The site on this YD repeat-containing protein from Bacteroidales posed a mixed chemical problem. It consisted mostly of β-strands, whose exposed edges needed backbone hydrogen-bond partners, while their side chains set aromatic and aliphatic patches among polar and charged groups.

Target sequence: MNDAGLEWQTEFTFDENGLLIEIDGVEVTCERDVKGRMTSITVEEAVEDDEDSYTTINMTLAYTPSGRVSKVTASSGDEVWTQTYSYDADGLLKELIYDSTEDKEVQQYTYLKFDEYGNWTQRQEKLQSMDRTVTQTRNITYIDK

Starting minibinder, 76 residues: GVRVKEIPQEFVDDEGNVWTLTMEIDDDAGTIRFIFRAPEDDVAEIVRLARDEEKQRKREALFALIEEEDLAGLRQ

Folding the sequences together gives this model.
Amino acid sequence: MNDAGLEWQTEFTFDENGLLIEIDGVEVTCERDVKGRMTSITVEEAVEDDEDSYTTINMTLAYTPSGRVSKVTASSGDEVWTQTYSYDADGLLKELIYDSTEDKEVQQYTYLKFDEYGNWTQRQEKLQSMDRTVTQTRNITYIDK
Amino acid sequence: GVRVKEIPQEFVDDEGNVWTLTMEIDDDAGTIRFIFRAPEDDVAEIVRLARDEEKQRKREALFALIEEEDLAGLRQ
Repeated sequence: MNDAGLEWQTEFTFDENGLLIEIDGVEVTCERDVKGRMTSITVEEAVEDDEDSYTTINMTLAYTPSGRVSKVTASSGDEVWTQTYSYDADGLLKELIYDSTEDKEVQQYTYLKFDEYGNWTQRQEKLQSMDRTVTQTRNITYIDK
Repeated sequence: GVRVKEIPQEFVDDEGNVWTLTMEIDDDAGTIRFIFRAPEDDVAEIVRLARDEEKQRKREALFALIEEEDLAGLRQ
């Protein structure tokens, strides 16, 4: 049991080909480019504090030449927000810029630990607007294949 | 047979507060679930903070899904 709203979930559902088809039980429409990468996701989301009203969120995704996501642009009505991703020479996410009409946040990443496969297991996130540092640790369990 | 894979993650801020994010993968159902959990120290304060963190974590969960590291692990 979650503790009085202290736990939140987001569930993604995929079809047999790995294409995203639902978020939290709500059907989404996903478009792909010729390389099979998602370029558009459209989802309906209930209006905050009004479960009888819905808005449509349209997201578009752009990629670097190497195939990593470089920008996501989302819109709902007249609202537009973006997330811009920058990578270092090793392909690790270095910076994330969130930008909307109401907020701008720059998050910068520094990597501290890696596992035996070269995947990071500890990094620091720095939120520039609040001069706040968060240390993120993950434990990766690989499926034996 | 459901094969559940969890990747627990901890976020520790500079005041020592601990937030967790767990990714659960169910290959049989074709689902990935991100479960975000806030600290339990002050429910009223945590609930207020958690609403802003929930929106942030949902955006991060979607983008983590499309990040090369996590997507590559799921596509294999």

All structures and outcomes here were computed rather than measured, with each swap judged by how its predicted interface scored. Every step was made from the parent sequence, meaning the best design up to that point, and swaps always refer to binder residues.

## Step 1: G30L+F36L+E60Q

G30L+F36L+E60Q scored about level with the parent sequence and was dropped. On binder strand 3, L30 kept the backbone hydrogen bond to target F14 and added packing against F14, D15 and E16. L36 held target W8 much as phenylalanine had, and Q60 in helix 2 gained a hydrogen bond to target Y109. The extra contacts brought no net benefit.

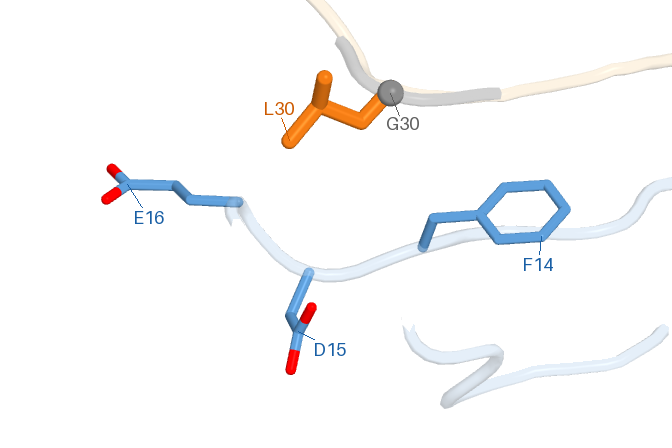
G30L beside target F14, D15 and E16, with the old side chain gray, the new one orange and target residues blue. Dashes in these pictures mark polar contacts in a single prediction; the text goes by what most predictions agree on, which may be fewer bonds.

## Step 2: G30R+K58R

G30R+K58R scored above the parent sequence, and both swaps were carried forward. R30 kept the backbone bond and lay against target F14, D15 and E16, while position 58 in helix 2 lost its glancing contact with target T10 and D24. Leucine had made the same contacts at position 30, so positive charge near the two acids may have mattered, although neither swap was tested alone.

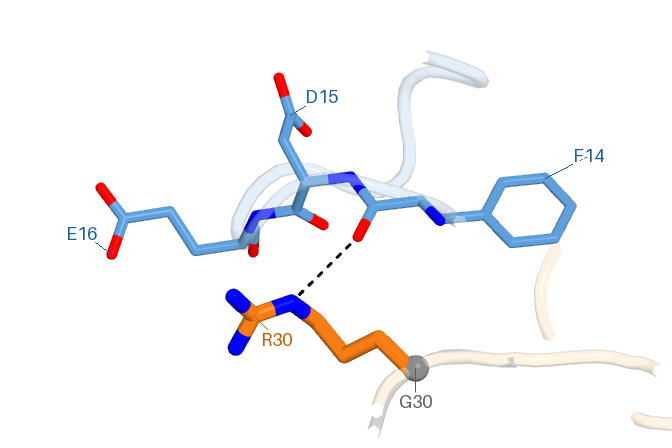
G30R with target F14, D15 and E16.

## Step 3: D14S+V47S+R59Y

With D14S+V47S+R59Y the score hardly moved, and the parent sequence stayed. In a binder loop, S14 retained only the backbone-to-backbone bond to target T133. S47 in helix 1 lost valine's contact with target L6, and Y59 in helix 2 grazed target Q83 where arginine had rested on Y98. Those side-chain contacts appeared dispensable.

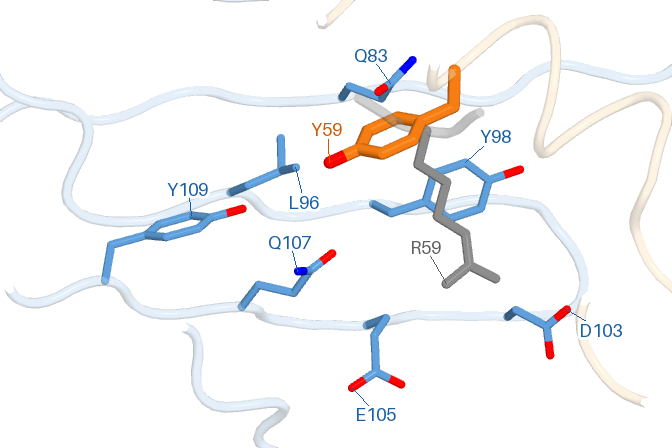
R59Y among target residues including Q83, L96 and Y98.

## Step 4: D42E+E68G

D42E+E68G scored on a par with the parent sequence and was not kept. Neither acid at position 42 in helix 1 engaged the target consistently, and E68 in helix 2 had only brushed target R138, so there was probably little to lose.

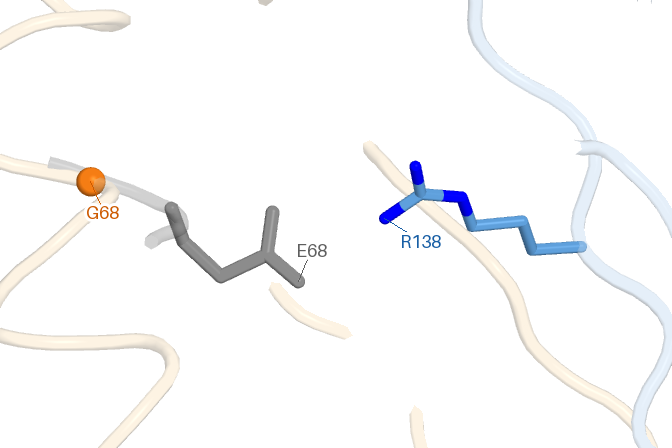
E68G near target R138.

## Step 5: E40R+E53D

The pair E40R+E53D scored about the same as the parent sequence, which remained in place. R40 in helix 1 lost a faint contact with target A4. The shorter D53 in helix 2 gave up a salt bridge to target R132, while binder D70 gained one to target R68, possibly compensating.

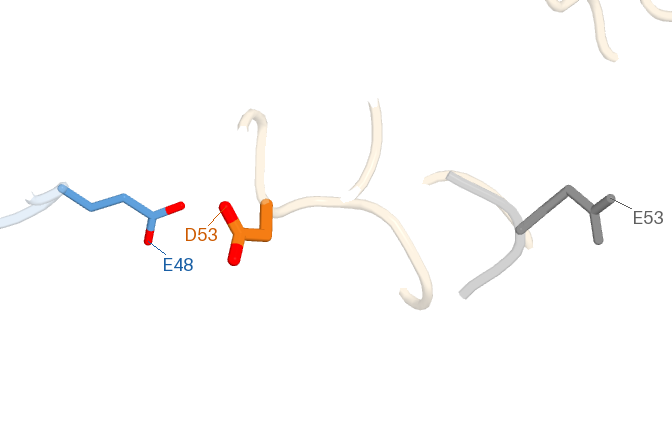
E53D near target E48, with the old binder superimposed on the new pose.

## Step 6: Q9E+R57N

Q9E+R57N made no real difference to the score and was set aside. On strand 1, E9 preserved glutamine's hydrogen bond to target Q136 and its packing against R138. N57 in helix 2 lost the salt bridge to target E125, but binder R58 formed one with target E45, perhaps an even exchange.

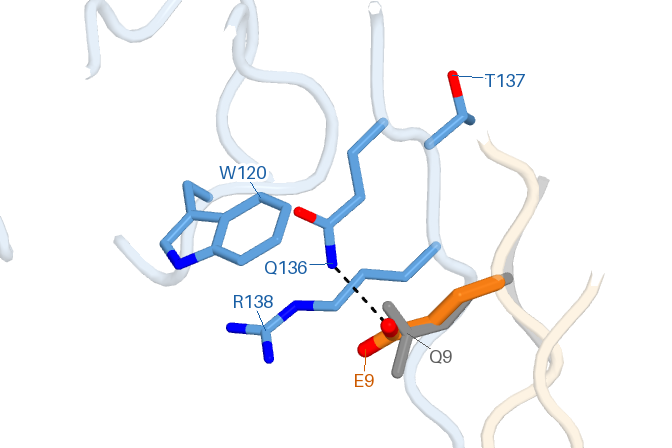
Q9E with target W120, Q136, T137 and R138.

## Step 7: P8V+F11N+F34L

P8V+F11N+F34L scored above the parent sequence and replaced it. On strand 1, V8 kept the backbone bond to target N139, and N11 exchanged phenylalanine's packing against target V134 and Q136 for a hydrogen bond to Q136. On strand 3, L34 still paired with target T10 and touched F12.

Valine generally suits a strand better than proline, which lacks a backbone NH, and an amide is a natural partner for glutamine. Either could have helped, but the three contributions were not separated.

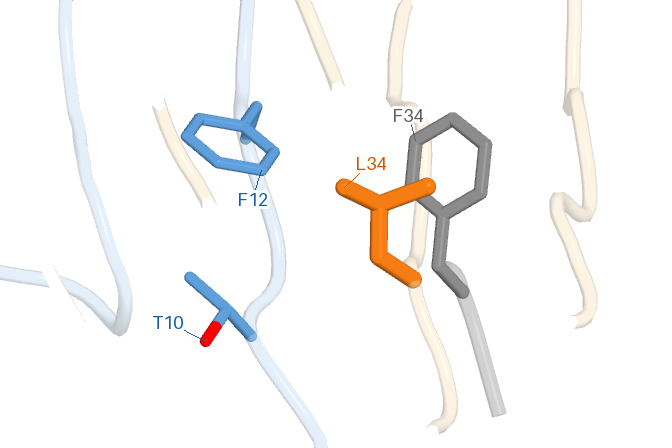
F34L beside target T10 and F12.

## Step 8: E40K+R51Q+K55F

E40K+R51Q+K55F scored level with the new parent sequence and went no further. K40 only skimmed target G5 and L6, and loop position 51 stayed out of contact. F55 in helix 2 found a hydrophobic partner in target I57, possibly offset by binder F63 losing target W81.

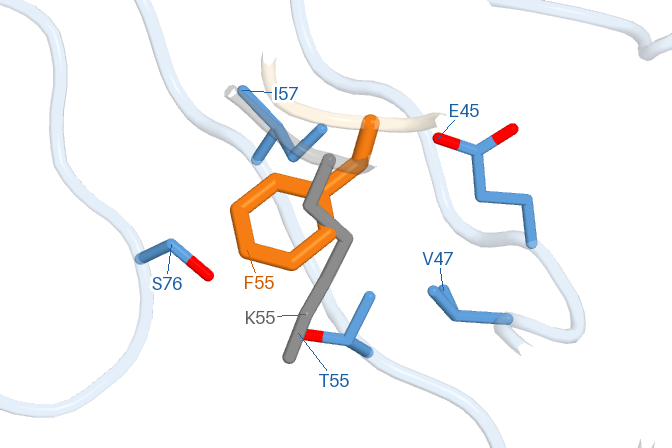
K55F among target residues including V47, T55 and I57.

## Step 9: E10D+R33Q+L65I

The score was essentially unchanged by E10D+R33Q+L65I, so the parent sequence stood. Position 10 on strand 1 bonded to target T137 through its backbone, which either acid could do. Q33 on strand 3 traded packing against target Q9 for packing and a hydrogen bond with E11. In helix 2, I65 kept target F12 but lost F14.

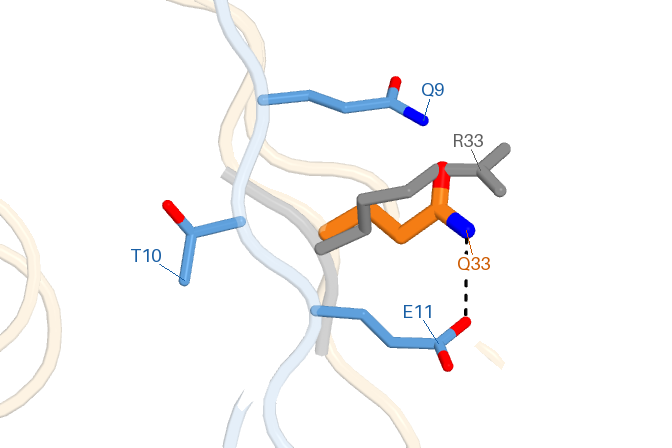
R33Q with target Q9, T10 and E11.

## Step 10: L34M+V47L+I66Y

L34M+V47L+I66Y scored neither above nor below the parent sequence and was discarded. M34 reproduced leucine's contacts with target T10 and F12, and position 47 remained off the interface. Y66 in helix 2 lost isoleucine's packing against target L61, V69 and V72. The contacts did not explain why that loss was tolerated.

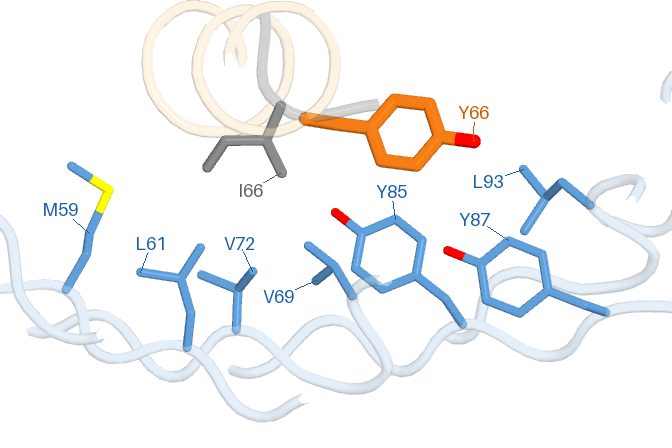
I66Y with target residues including L61, V69, V72 and Y85.

## Step 11: I35Q+E54D+R57Y

I35Q+E54D+R57Y roughly matched the parent sequence's score and was not adopted. Q35 on strand 3 replaced packing against target E7 and Q9 with a hydrogen bond to E7, a plausible trade on a polar surface. In helix 2, Y57 lay against target W8 as arginine had, while D54 sat near target E48, where repulsion may have cancelled gains elsewhere.

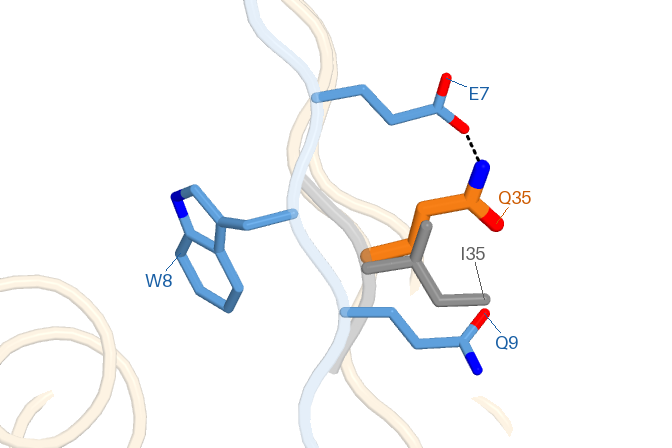
I35Q beside target E7, W8 and Q9.

## Step 12: R37Y+R75Q

R37Y+R75Q scored much like the parent sequence, which was retained. Y37 on strand 3 gave up the salt bridge to target E7 and rested on G5 instead, suggesting that this charge pair was not essential. Position 75, late in helix 2, had no stable partner before or after.

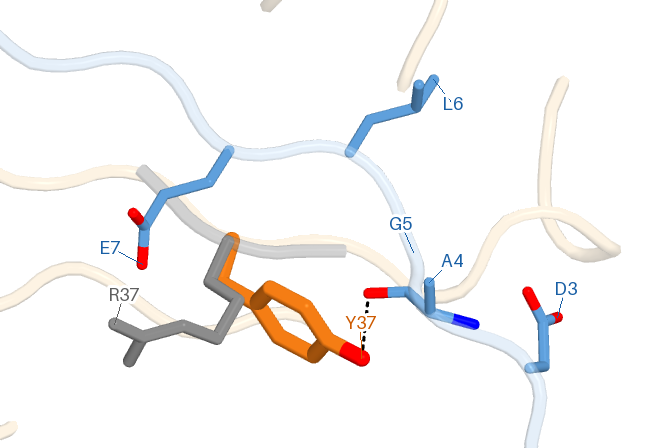
R37Y alongside target D3 through E7.

## Step 13: D14E+R59T+A61V

No clear shift in score followed D14E+R59T+A61V, and the swaps were dropped. E14 still hydrogen-bonded to target T133 but lost the backbone pairing. In helix 2, position 59 moved from target I57 and W81 to Q83, and position 61 from target T10 to F12. The helix seemed able to exchange partners at little cost.

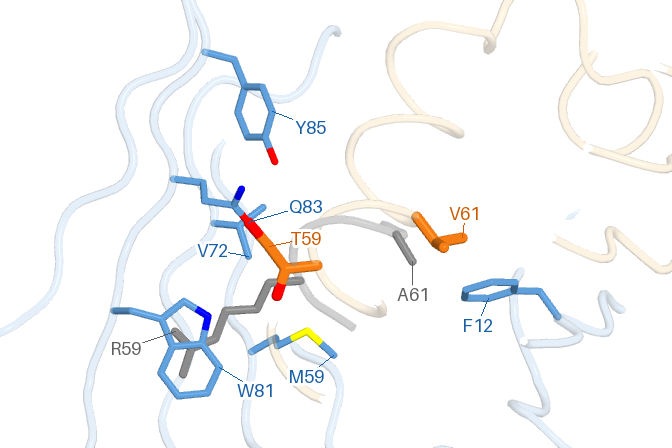
R59T+A61V with target residues including F12, W81 and Q83, the old binder overlaid on the new pose.

## Step 14: I32L+A38I+E67D

I32L+A38I+E67D scored even with the parent sequence and was left behind. Both strand 3 swaps preserved their backbone bonds, with L32 losing its packing against target F14 and the larger I38 reaching target W8. The shorter D67 in helix 2 almost let go of target Y85. Gains and losses may have balanced.

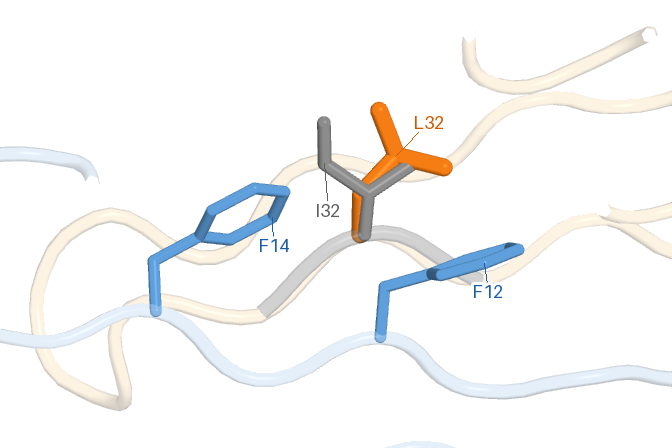
I32L beside target F12 and F14.

## Step 15: R57Y+R75V

R57Y+R75V left the score about where it was, and the parent sequence held. This time Y57 lost target W8 and merely grazed T10, so its placement apparently depended on the accompanying swaps. V75 gained a hydrophobic contact with target Y142, without a net reward.

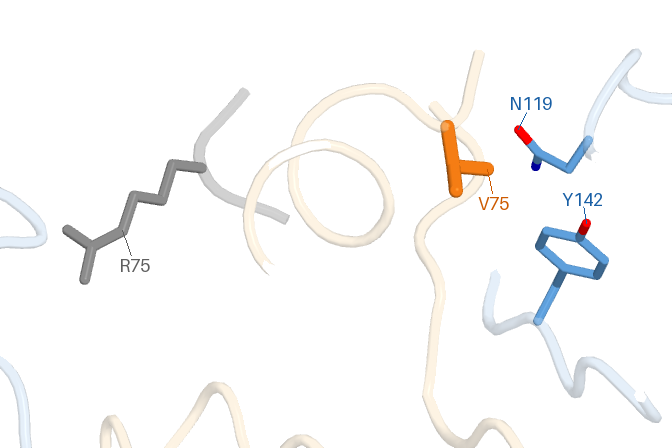
R75V near target N119 and Y142, with the old binder superimposed on the new pose.

## Step 16: E6D+P39L

E6D+P39L scored in line with the parent sequence and was not taken forward. D6 on strand 1 kept its backbone bond to target T141 and added another hydrogen bond to it, which may have been worth little in competition with water. In a loop, L39 lost proline's marginal contact with target G5.

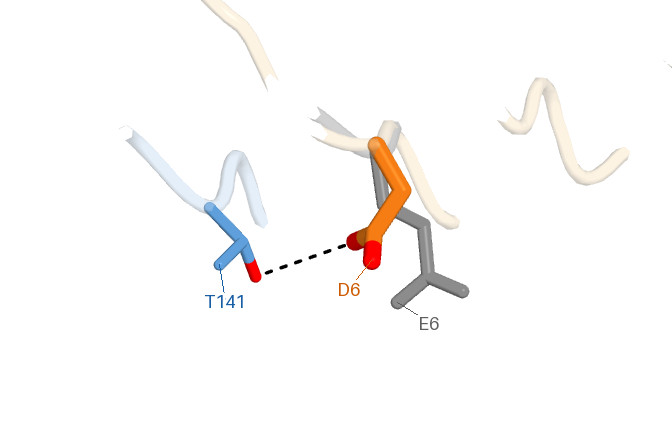
E6D next to target T141.

## Step 17: Q56L+L62I+F63N

Q56L+L62I+F63N, all in helix 2, scored above the parent sequence and was kept. L56 made only a light new contact with target W8. Position 62 shifted from target F12, I23 and M59 to M59, V72, W81 and Q83, much of the patch that binder F63 had covered. N63 instead hydrogen-bonded to target Q83, Y85 and Y98.

A likely reading is that isoleucine took over the hydrophobic packing while asparagine satisfied the neighbouring amide and tyrosine hydroxyls. No swap was isolated, so the credit belonged to the group.

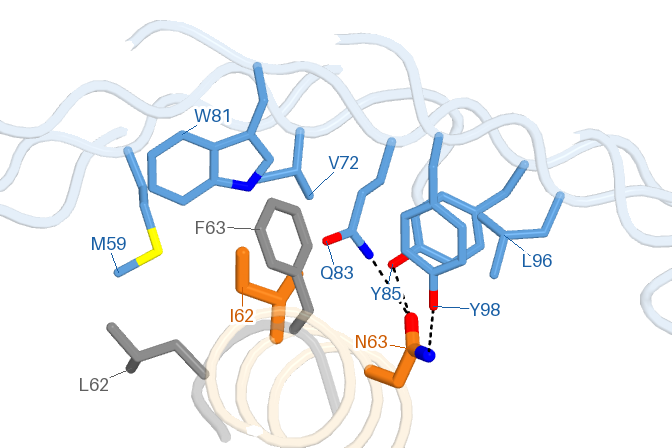
F63N+L62I with target residues including M59, V72, W81, Q83, Y85 and Y98.

## What the predictions favored

The best design came from step 17 and scored far above the start, carrying P8V+F11N+G30R+F34L+Q56L+K58R+L62I+F63N.

Final sequence: GVRVKEIVQENVDDEGNVWTLTMEIDDDARTIRLIFRAPEDDVAEIVRLARDEEKLRRREAINALIEEEDLAGLRQ

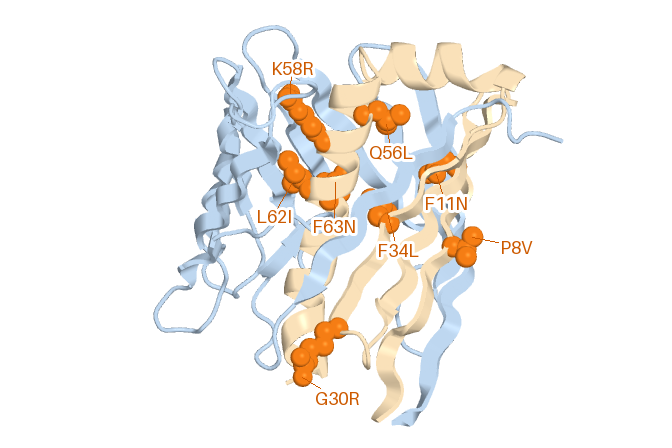
The final complex, with the target pale blue, the binder pale orange and side chains that differ from the start as orange spheres.

The confidently predicted interface rested on two backbone pairings: binder strand 1 and its following loop ran along target T133 to K145, and strand 3 along target L6 to F14. Here the predictions favored a binder with strand-friendly valine at 8, an amide at 11 and arginine at 30, beside the target's acidic loop. Hydrophobic binder residues at 32, 34 and 36 covered target W8, F12 and F14, and tolerated some change in shape.

On helix 2, the favored pattern was aliphatic side chains at 62, 65 and 66, with a small hydrogen-bonding residue at 63 facing target Q83, Y85 and Y98. Binder acids at 13 to 15 also paired with target R132.

No step scored clearly below its parent sequence, so the evidence on what to avoid concerned unproductive changes. Reshuffling peripheral charges, varying acid length and adding aromatics at binder positions 37, 55, 57, 59 or 66 brought no predicted gain in the combinations tried. The predictions favored keeping both strand pairings intact and matching each side chain's polarity to the patch it faced.